The binder covers a surface of the target built from three neighbouring parts: the strand from Val179 to Lys183 with the chain end that follows it, the helix residues Leu27, Ala30, Leu31 and Ala34, and a stretch of loop and strand running from Arg12 to Arg21. The target is a universal stress protein from Actinomycetota, and the sequence shown may be one domain of it. No measured affinities support what follows: the structures and the outcomes alike are computed.

Target sequence: MQTVSRPDLEHRDTRGIGPARGHVRTLASALSYAARVAGTIVVGVDESAAARAALRFAAEEAGLRGARLVAVHAWTYFAAPGIGEPGMAMPEGDVPGLLEAEREAAEKRLRRAIDEAFPGGSQVEVEARLVDSDAAHALLSQGVGADLIVVGSRGRGDIASALLGSVSSHVVHHADCPVVVVKAPG

The binder is a minibinder of 70 residues. In the starting design, its first strand pairs through the backbone with target residues Val179, Val181 and Lys183. Binder Trp11 lies against Ser153, Leu163, Val181 and Lys183 of the target, while the second helix of the binder faces Arg12, Leu163 and His173. This design is the first template, and each mutant is compared with the template current at that point.

Starting binder sequence: SSEEELNNGEWTLFFRKRPTPDGKGFEVDIIIKIGNVILGMVVELEEFEEDFDEIILEIIKKAAEAAAQQ

In silico complex, binder last:
């Protein structure tokens, strides 16, 4: 049996939580017991291994709760090739074509990420959703009213030496519902 | 090293922030699972502070040390 250990934070009121089995849902299960109505779980998706692990975790949790699962992938035309940076002059001419190409590429990335997470198909329905914003704000906006947000520890562009990436850190700091952060091996 | 094991291994963190009953701060529930080790705590903060990441890191390091013992 593992003992609950307290971080060395002597100025804070802390309580130990006893051993839990399996996933990090012992506290979440207790909190969601009174809300037996089917809820919504939002999960952040990119092509990283952490995002795939997050998606699998979220699907399992949605199945256990009978909740909807919404897989959110962020894209923005400000980062699309051939489009100027935010705050600079916008390109003219074929901007609608460039935007559609970037949206189509984002949709392909989202579909591929879902397919890779569930090679034999998901046990729960996965609602795929593209959001035109940066990833952290996409998750927070789609997470309004959600019962849980699930995110990978680091996304595709994050520095490997950081424990949490920019998206996961921002979501943890600003979400109004519980957040689960998932780290995949290697 | 424990940092290398954290960067290469797998883990799951759960977070929930709730206002304290007196409305002066937040209770933050934190549970981490690394392998067979599950650690949890509740931390009361007067406001959601920037040192939250340090608290998370300390909890993760303690869990990794416990997992490394077995």
């Amino acid at each position: 049996m593992q003992t609950v250990s307290r971080p060395d934070l002597e100025h804070r009121d802390t309580r130990g939580i006893g051993p839990a089995r399996g996933h990090v849902r012992t506290l979440a299960s207790a909190l969601s017991y009174a809300a037996r109505v089917a809820g919504t779980i939002v999960v952040g998706v990119d092509e990283s291994a952490a995002a795939r692990a997050a998606l699998r975790f979220a699907a399992e949790e949605a199945g256990l709760r009978g909740a909807r699962l919404v897989a959110v992938h962020a894209w923005t035309y400000f980062a699309a090739p051939g489009i100027g940076e935010p705050g600079m002059a916008m390109p003219e001419g074929d901007v609608p074509g460039l935007l559609e190409a970037e949206r189509e590429a984002a949709e392909k990335r989202l579909r591929r990420a879902i397919d890779e997470a569930f090679p034999g198909g998901s046990q729960v329905e996965v609602e795929a959703r593209l959001v035109d914003s940066d990833a952290a704000h996409a998750l927070l906006s789609q997470g309004v009213g959600a019962d849980l947000i699930v995110v990978g520890s680091r996304g595709r562009g994050d520095i490997a030496s950081a424990l949490l990436g920019s998206v996961s850190s921002h979501v943890v700091h600003h979400a109004d519902c519980p957040v689960v952060v998932v780290k995949a091996p290697g | 090293s424990s940092e290398e094991e954290l960067n290469n291994g797998e883990w799951t963190l759960f977070f929930r922030k709730r206002p304290t009953p007196d409305g002066k701060g937040f209770e933050v529930d934190i549970i981490i699972k690394i392998g067979n080790v599950i650690l949890g705590m509740v931390v009361e903060l007067e406001e959601f502070e920037e040192d939250f990441d340090e608290i998370i890191l300390e909890i993760i390091k303690k869990a990794a040390e416990a997992a490394a013992q077995q």

The first mutant carries two substitutions, valine in place of Glu3 and valine in place of Ile38. Glu3, in the first helix, has no lasting contact with the target; Ile38, in the third strand, rests on target Ala20. Carrying both substitutions, the binder is predicted to bind far worse than the template, which stays as it is. The model no longer places the binder reliably, so there are no new contacts to read, and the contacts cannot say which substitution is responsible.

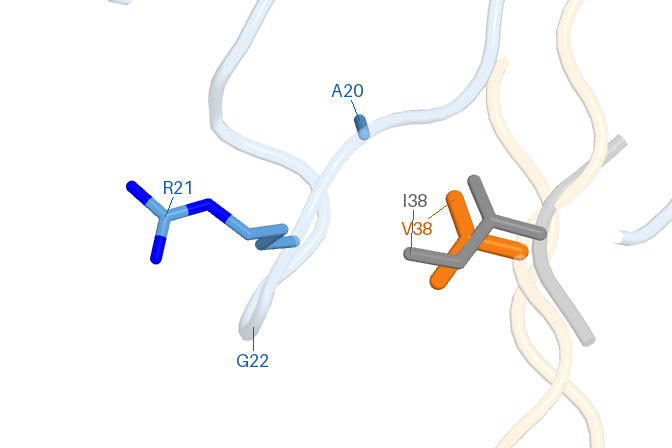
Valine in place of binder Ile38, laid onto the earlier design's pose near target Ala20, Arg21 and Gly22; the old side chain is gray, the new one orange and the target's residues blue. Each close-up shows one of several predicted models, with close polar atoms joined by dashes; a bond that most other predictions lack is treated as absent in the text.

The next mutant has arginine in place of Glu49, a loop residue just before the second helix that makes no steady contact with the target. When introduced into this binder, the substitution is predicted to have no real effect on binding to the target, and the template is kept. Arg49 now lies against target His11, and binder Val42 gains a contact with target His23. These additions, at the margin of the interface, probably contribute little.

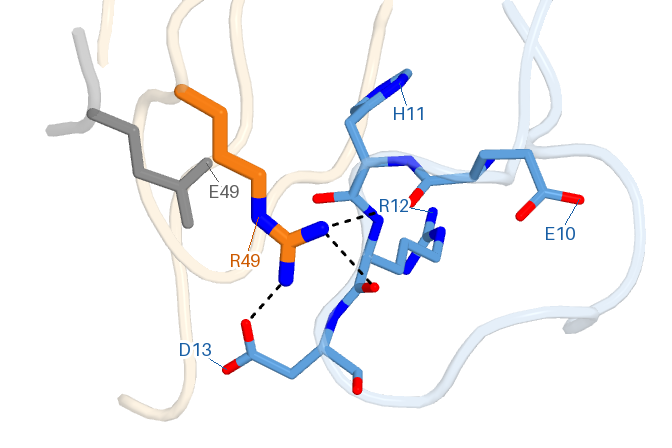
Arginine in place of binder Glu49, with target Glu10, His11, Arg12 and Asp13.

Leucine in place of Asn8 and isoleucine in place of Phe14 come together. Asn8 ends the first helix and pairs backbone to backbone with target Gly186; Phe14, in the first strand, packs against target Pro178. When the two are introduced into the template, predicted binding to the target is weakened, and neither is kept. Ile14 does reach Leu27, Leu31 and Val180, and binder Leu57 gains Leu163. However, Leu8 has no steady contact, Asn7 loses its backbone hydrogen bond to Lys183, and Trp11 loses Leu163. The lost hydrogen bonds may outweigh the added nonpolar contact, although the two substitutions are not separated.

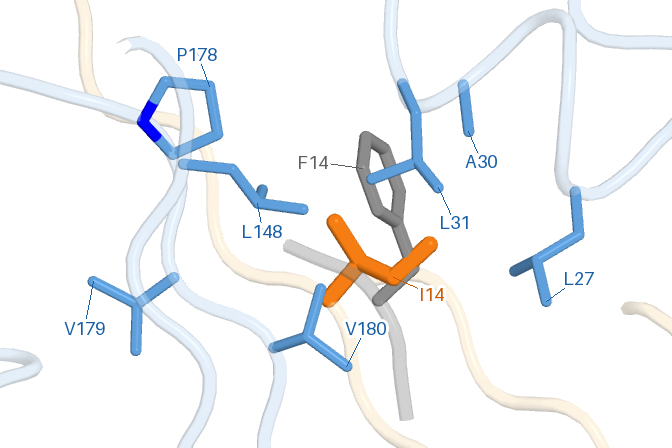
Isoleucine in place of binder Phe14, among target Leu27, Ala30, Leu31, Leu148, Pro178, Val179 and Val180.

Another double mutant has tyrosine in place of Glu3 and lysine in place of Phe52. Glu3 still touches nothing steadily, whereas Phe52, in the second helix, packs against target His173. After these substitutions, the binder is predicted to hold on to the target far more loosely than the template does, and the template is unchanged. Again the model gives no dependable placement. Lysine swaps a nonpolar ring for a charged chain, which may suit this contact poorly, but the part played by Tyr3 remains unknown.

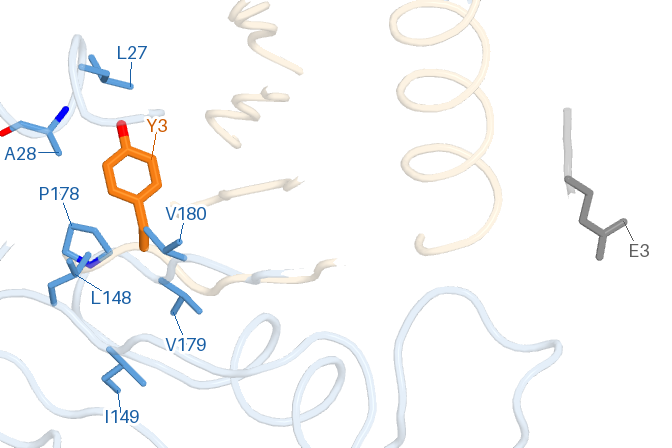
Tyrosine in place of binder Glu3, laid onto the earlier design's pose near target Leu27, Ala28, Leu148, Ile149, Pro178, Val179 and Val180.

Tryptophan in place of Leu13 is a single substitution in the middle of the first strand, where Leu13 both pairs through its backbone with target Val181 and packs against it. In this model, the substitution appears to leave the binder far worse at binding the target, and Leu13 is retained. Trp13 keeps both contacts with Val181 and adds Leu164, while binder Glu10 loses Ala184. The contacts alone do not account for so large a drop; the much greater bulk of tryptophan is a likely cause.

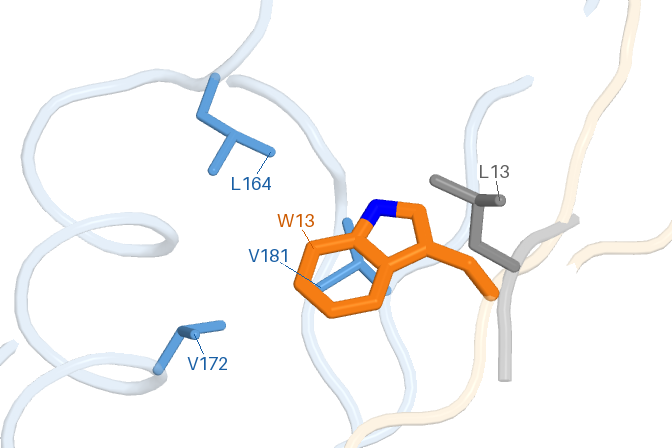
Tryptophan in place of binder Leu13, with target Leu164, Val172 and Val181.

Consider aspartate in place of Glu10 together with histidine in place of Phe48. Glu10, in the loop before the first strand, lies against target Ala184 and Pro185; Phe48, in the loop before the second helix, packs against target His173. Relative to the template, the predicted affinity of this binder for the target is lowered, and both original residues stay. Asp10 keeps its two neighbours, but His48 has no steady contact, while binder Leu57 gains Leu163. Losing the nonpolar contact of Phe48 may contribute, though the pair cannot be divided.

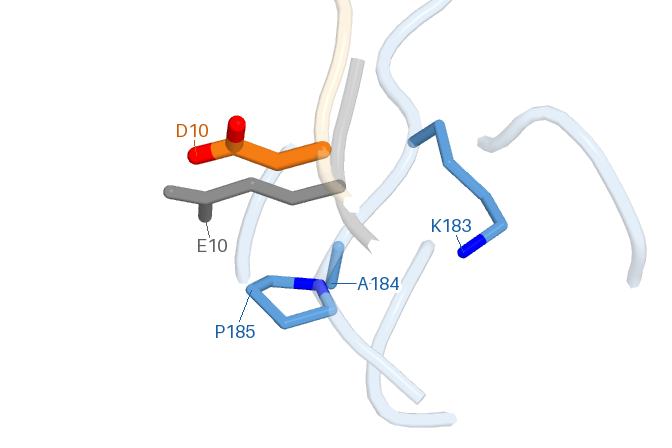
Aspartate in place of binder Glu10, with target Lys183, Ala184 and Pro185.

Next come tyrosine in place of Phe14 and leucine in place of Phe52. In the template, Phe14 packs against target Pro178 and Phe52 against target His173. Carrying both substitutions, the binder is predicted to bind better than the template, and the double mutant becomes the new template. Tyr14 keeps Pro178 and adds Leu27 and Leu31, Leu52 still covers His173, and binder Leu6 gains Leu163. The wider nonpolar contact is a plausible reason, but the gain belongs to the pair.

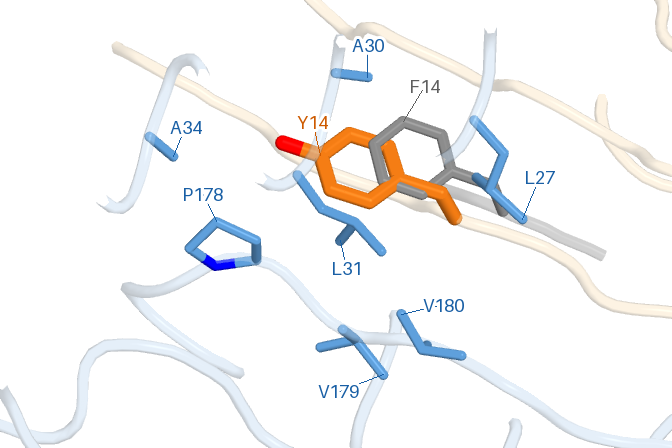
Tyrosine in place of binder Phe14, among target Leu27, Ala30, Leu31, Ala34, Pro178, Val179 and Val180.

Position 48 is now tested alone, with methionine in place of Phe48. In the new template, Phe48 only grazes target His173. When introduced into this binder, the substitution is predicted to have no appreciable effect on binding to the target, and Phe48 remains. Met48 makes no steady contact. With so little contact to lose, a neutral result is unsurprising.

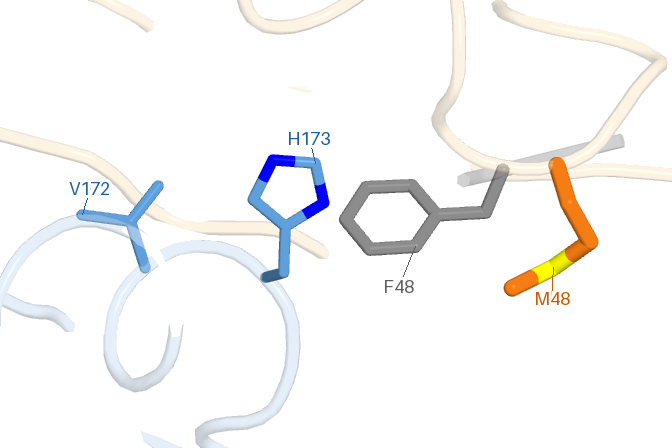
Methionine in place of binder Phe48, with target Val172 and His173.

Methionine in place of Glu10 changes the loop residue that lies against target Pro185. When it is introduced into the template, predicted binding to the target is left essentially unchanged, and Glu10 is kept. Met10 packs against the same proline, which probably explains the small effect. Elsewhere, binder Arg16 comes close to target Arg25, a pairing of like charges that is unlikely to help.

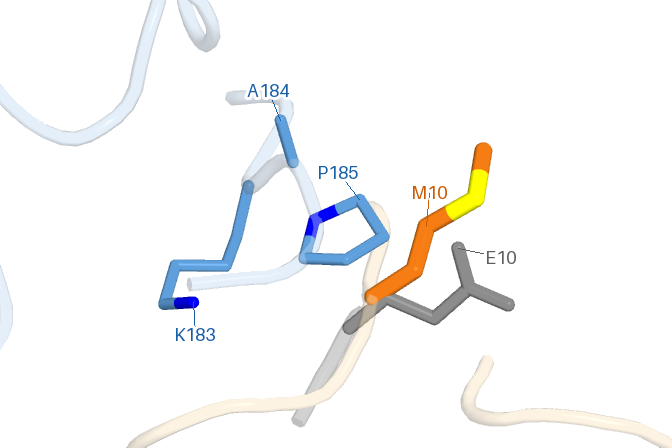
Methionine in place of binder Glu10, with target Lys183, Ala184 and Pro185.

Two further substitutions are tyrosine in place of Lys17 and threonine in place of Asp51. The side chain of Lys17, late in the first strand, hydrogen-bonds to the backbone of target His173; Asp51, beside the second helix, has no steady contact in this template. After these substitutions, the binder is predicted to hold on to the target far more loosely than the template does, and neither is carried forward. Tyr17 merely brushes Ala175, Thr51 touches nothing steadily, and binder Leu52 loses His173. Loss of the lysine's hydrogen bond is a likely contributor, but Thr51 is not tested apart from it.

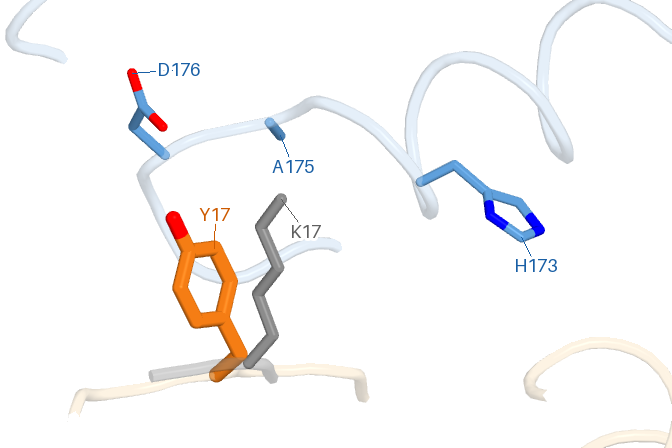
Tyrosine in place of binder Lys17, with target His173, Ala175 and Asp176.

Glutamate in place of Gly40 alters the third strand, where the glycine sits lightly against target Gly16, Ile17 and Gly18. In this model, the substitution appears to leave the binder better at binding the target, and Glu40 joins Tyr14 and Leu52 in the template. Glu40 forms salt bridges with Arg12 and Arg21, and its side chain also hydrogen-bonds to the backbone of Arg21. Its own backbone bonds to Arg12 and pairs with Gly18. Binder Leu39 and Glu58 gain Ile17, and Lys62 forms a salt bridge with Asp13. Since this is a single substitution, the gain is its own, and a negative charge between two arginines is the likely reason.

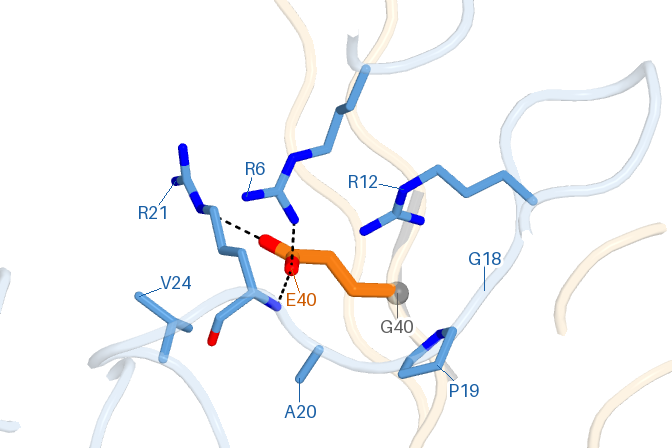
Glutamate in place of binder Gly40, among target Arg6, Arg12, Gly18, Pro19, Ala20, Arg21 and Val24.

Consider phenylalanine in place of Leu52, which restores the starting residue where leucine now packs against target His173. Relative to the template, the predicted affinity of this binder for the target is greatly lowered, and Leu52 stays. Phe52 packs against Val172 instead. Tyr14 loses Leu27, Leu39 loses Ile17, and the backbone of Glu40 loses its bond to Arg12. The larger ring probably fits less well now that the surrounding contacts have changed.

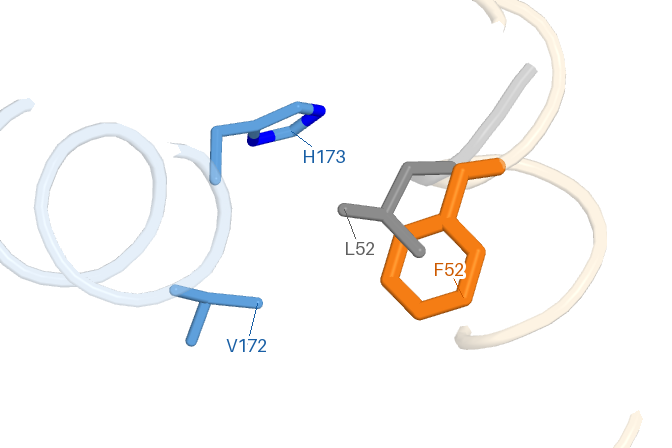
Phenylalanine in place of binder Leu52, with target Val172 and His173.

Valine in place of Ile38 returns, this time with valine in place of Ile60. Ile38 now packs against target Thr26, and Ile60, in the second helix, against target Leu163. Carrying both substitutions, the binder is predicted to bind about as well as the template, which is not replaced. Val60 keeps Leu163, but Val38 only skims Val4 and Arg25. Glu40 loses its salt bridge with Arg12 and two hydrogen bonds, so the contacts do not readily explain the neutral result.

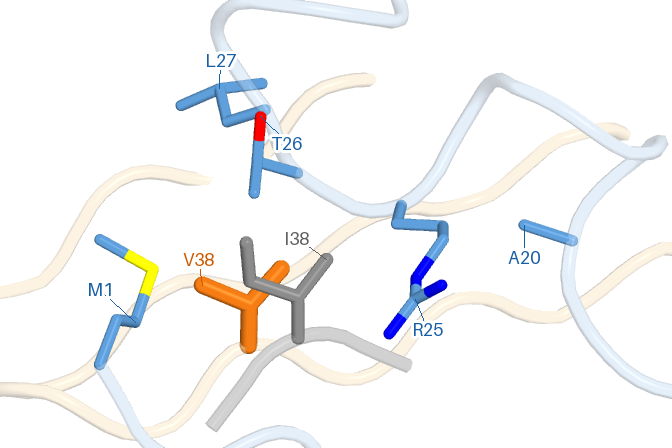
Valine in place of binder Ile38, with target Met1, Ala20, Arg25, Thr26 and Leu27.

The same change at Ile38 is then combined with phenylalanine in place of Leu52. The template contacts are again Thr26 for Ile38 and His173 for Leu52. When introduced into this binder, the pair is predicted to impair binding to the target, and the template stands. Val38 has only light contact with Val24, Arg25 and Thr26, while Phe52 does keep His173. Leu39 loses Ile17, and Glu40 loses both its backbone bond to Arg12 and its salt bridge there. The loss of charge pairing may contribute, and Phe52 is the more suspect partner, given its result alone.

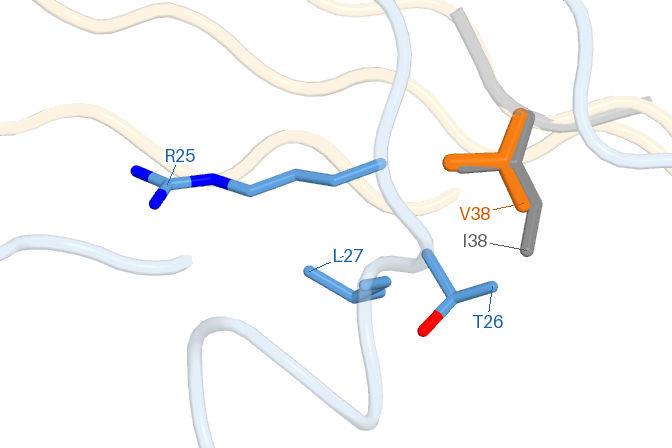
Valine in place of binder Ile38, with the old binder laid onto the new pose near target Arg25, Thr26 and Leu27.

Glutamate in place of Tyr14 and methionine in place of Glu49 form another pair. Tyr14 packs against target Leu27, Leu31, Pro178 and Val180; Glu49 has no steady contact. When the two are introduced into the template, predicted binding to the target is essentially unchanged, and neither is adopted. Glu14 retains only Val180, but Met49 packs against His173 and its backbone bonds to that residue. Other contacts along the first strand are both gained and lost. The new contacts at Met49 may offset the poorer nonpolar cover from Glu14.

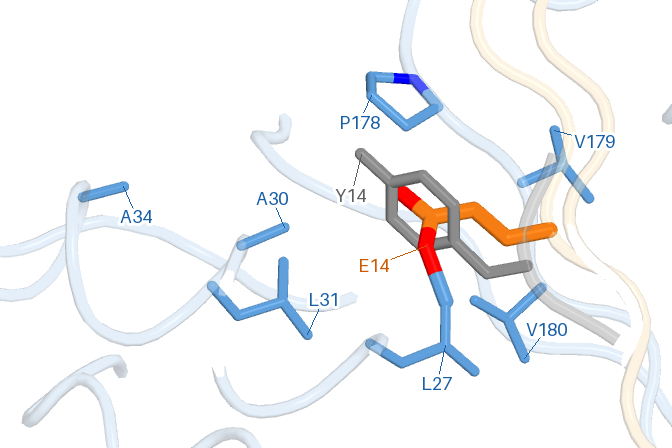
Glutamate in place of binder Tyr14, among target Leu27, Ala30, Leu31, Ala34, Pro178, Val179 and Val180.

The best design overall is therefore the template carrying Tyr14, Leu52 and Glu40, which is predicted to bind better than the starting design.

Final binder sequence: SSEEELNNGEWTLYFRKRPTPDGKGFEVDIIIKIGNVILEMVVELEEFEEDLDEIILEIIKKAAEAAAQQ

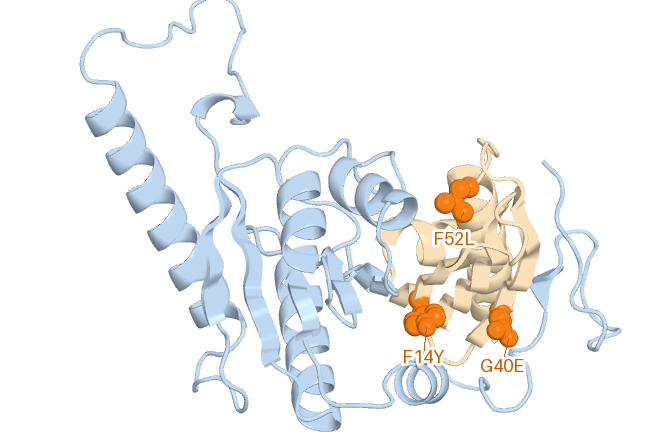
The whole final complex, with the target pale blue, the binder pale orange and the side chains that differ from the start shown as orange spheres.

What this target wants, as far as the predictions favor anything, is a first binder strand that pairs with Val179, Val181 and Lys183 while its side chains cover nonpolar ground. Leucine suits position 13, and tryptophan there is strongly disfavored. At position 14, tyrosine covers Leu27, Leu31, Pro178 and Val180, but its benefit is seen only together with Leu52; isoleucine and glutamate are also tested only in pairs, so neither is judged alone. Lysine at position 17 is worth keeping for its bond to the backbone of His173, although its replacement is tested only alongside that of Asp51.

The clearest single gain is a negative side chain at position 40, facing Arg12 and Arg21. At position 52, a mid-sized nonpolar leucine is favored over phenylalanine once Glu40 is present, and lysine is suspect but not isolated. Position 38 accepts isoleucine or valine in the later template. Positions 10 and 48 tolerate methionine, and position 49 tolerates arginine, so these sites offer little leverage. Both mutants altered at Glu3 fare very badly, always with a second substitution present; leaving that residue alone is the cautious choice, even though its contacts do not explain why.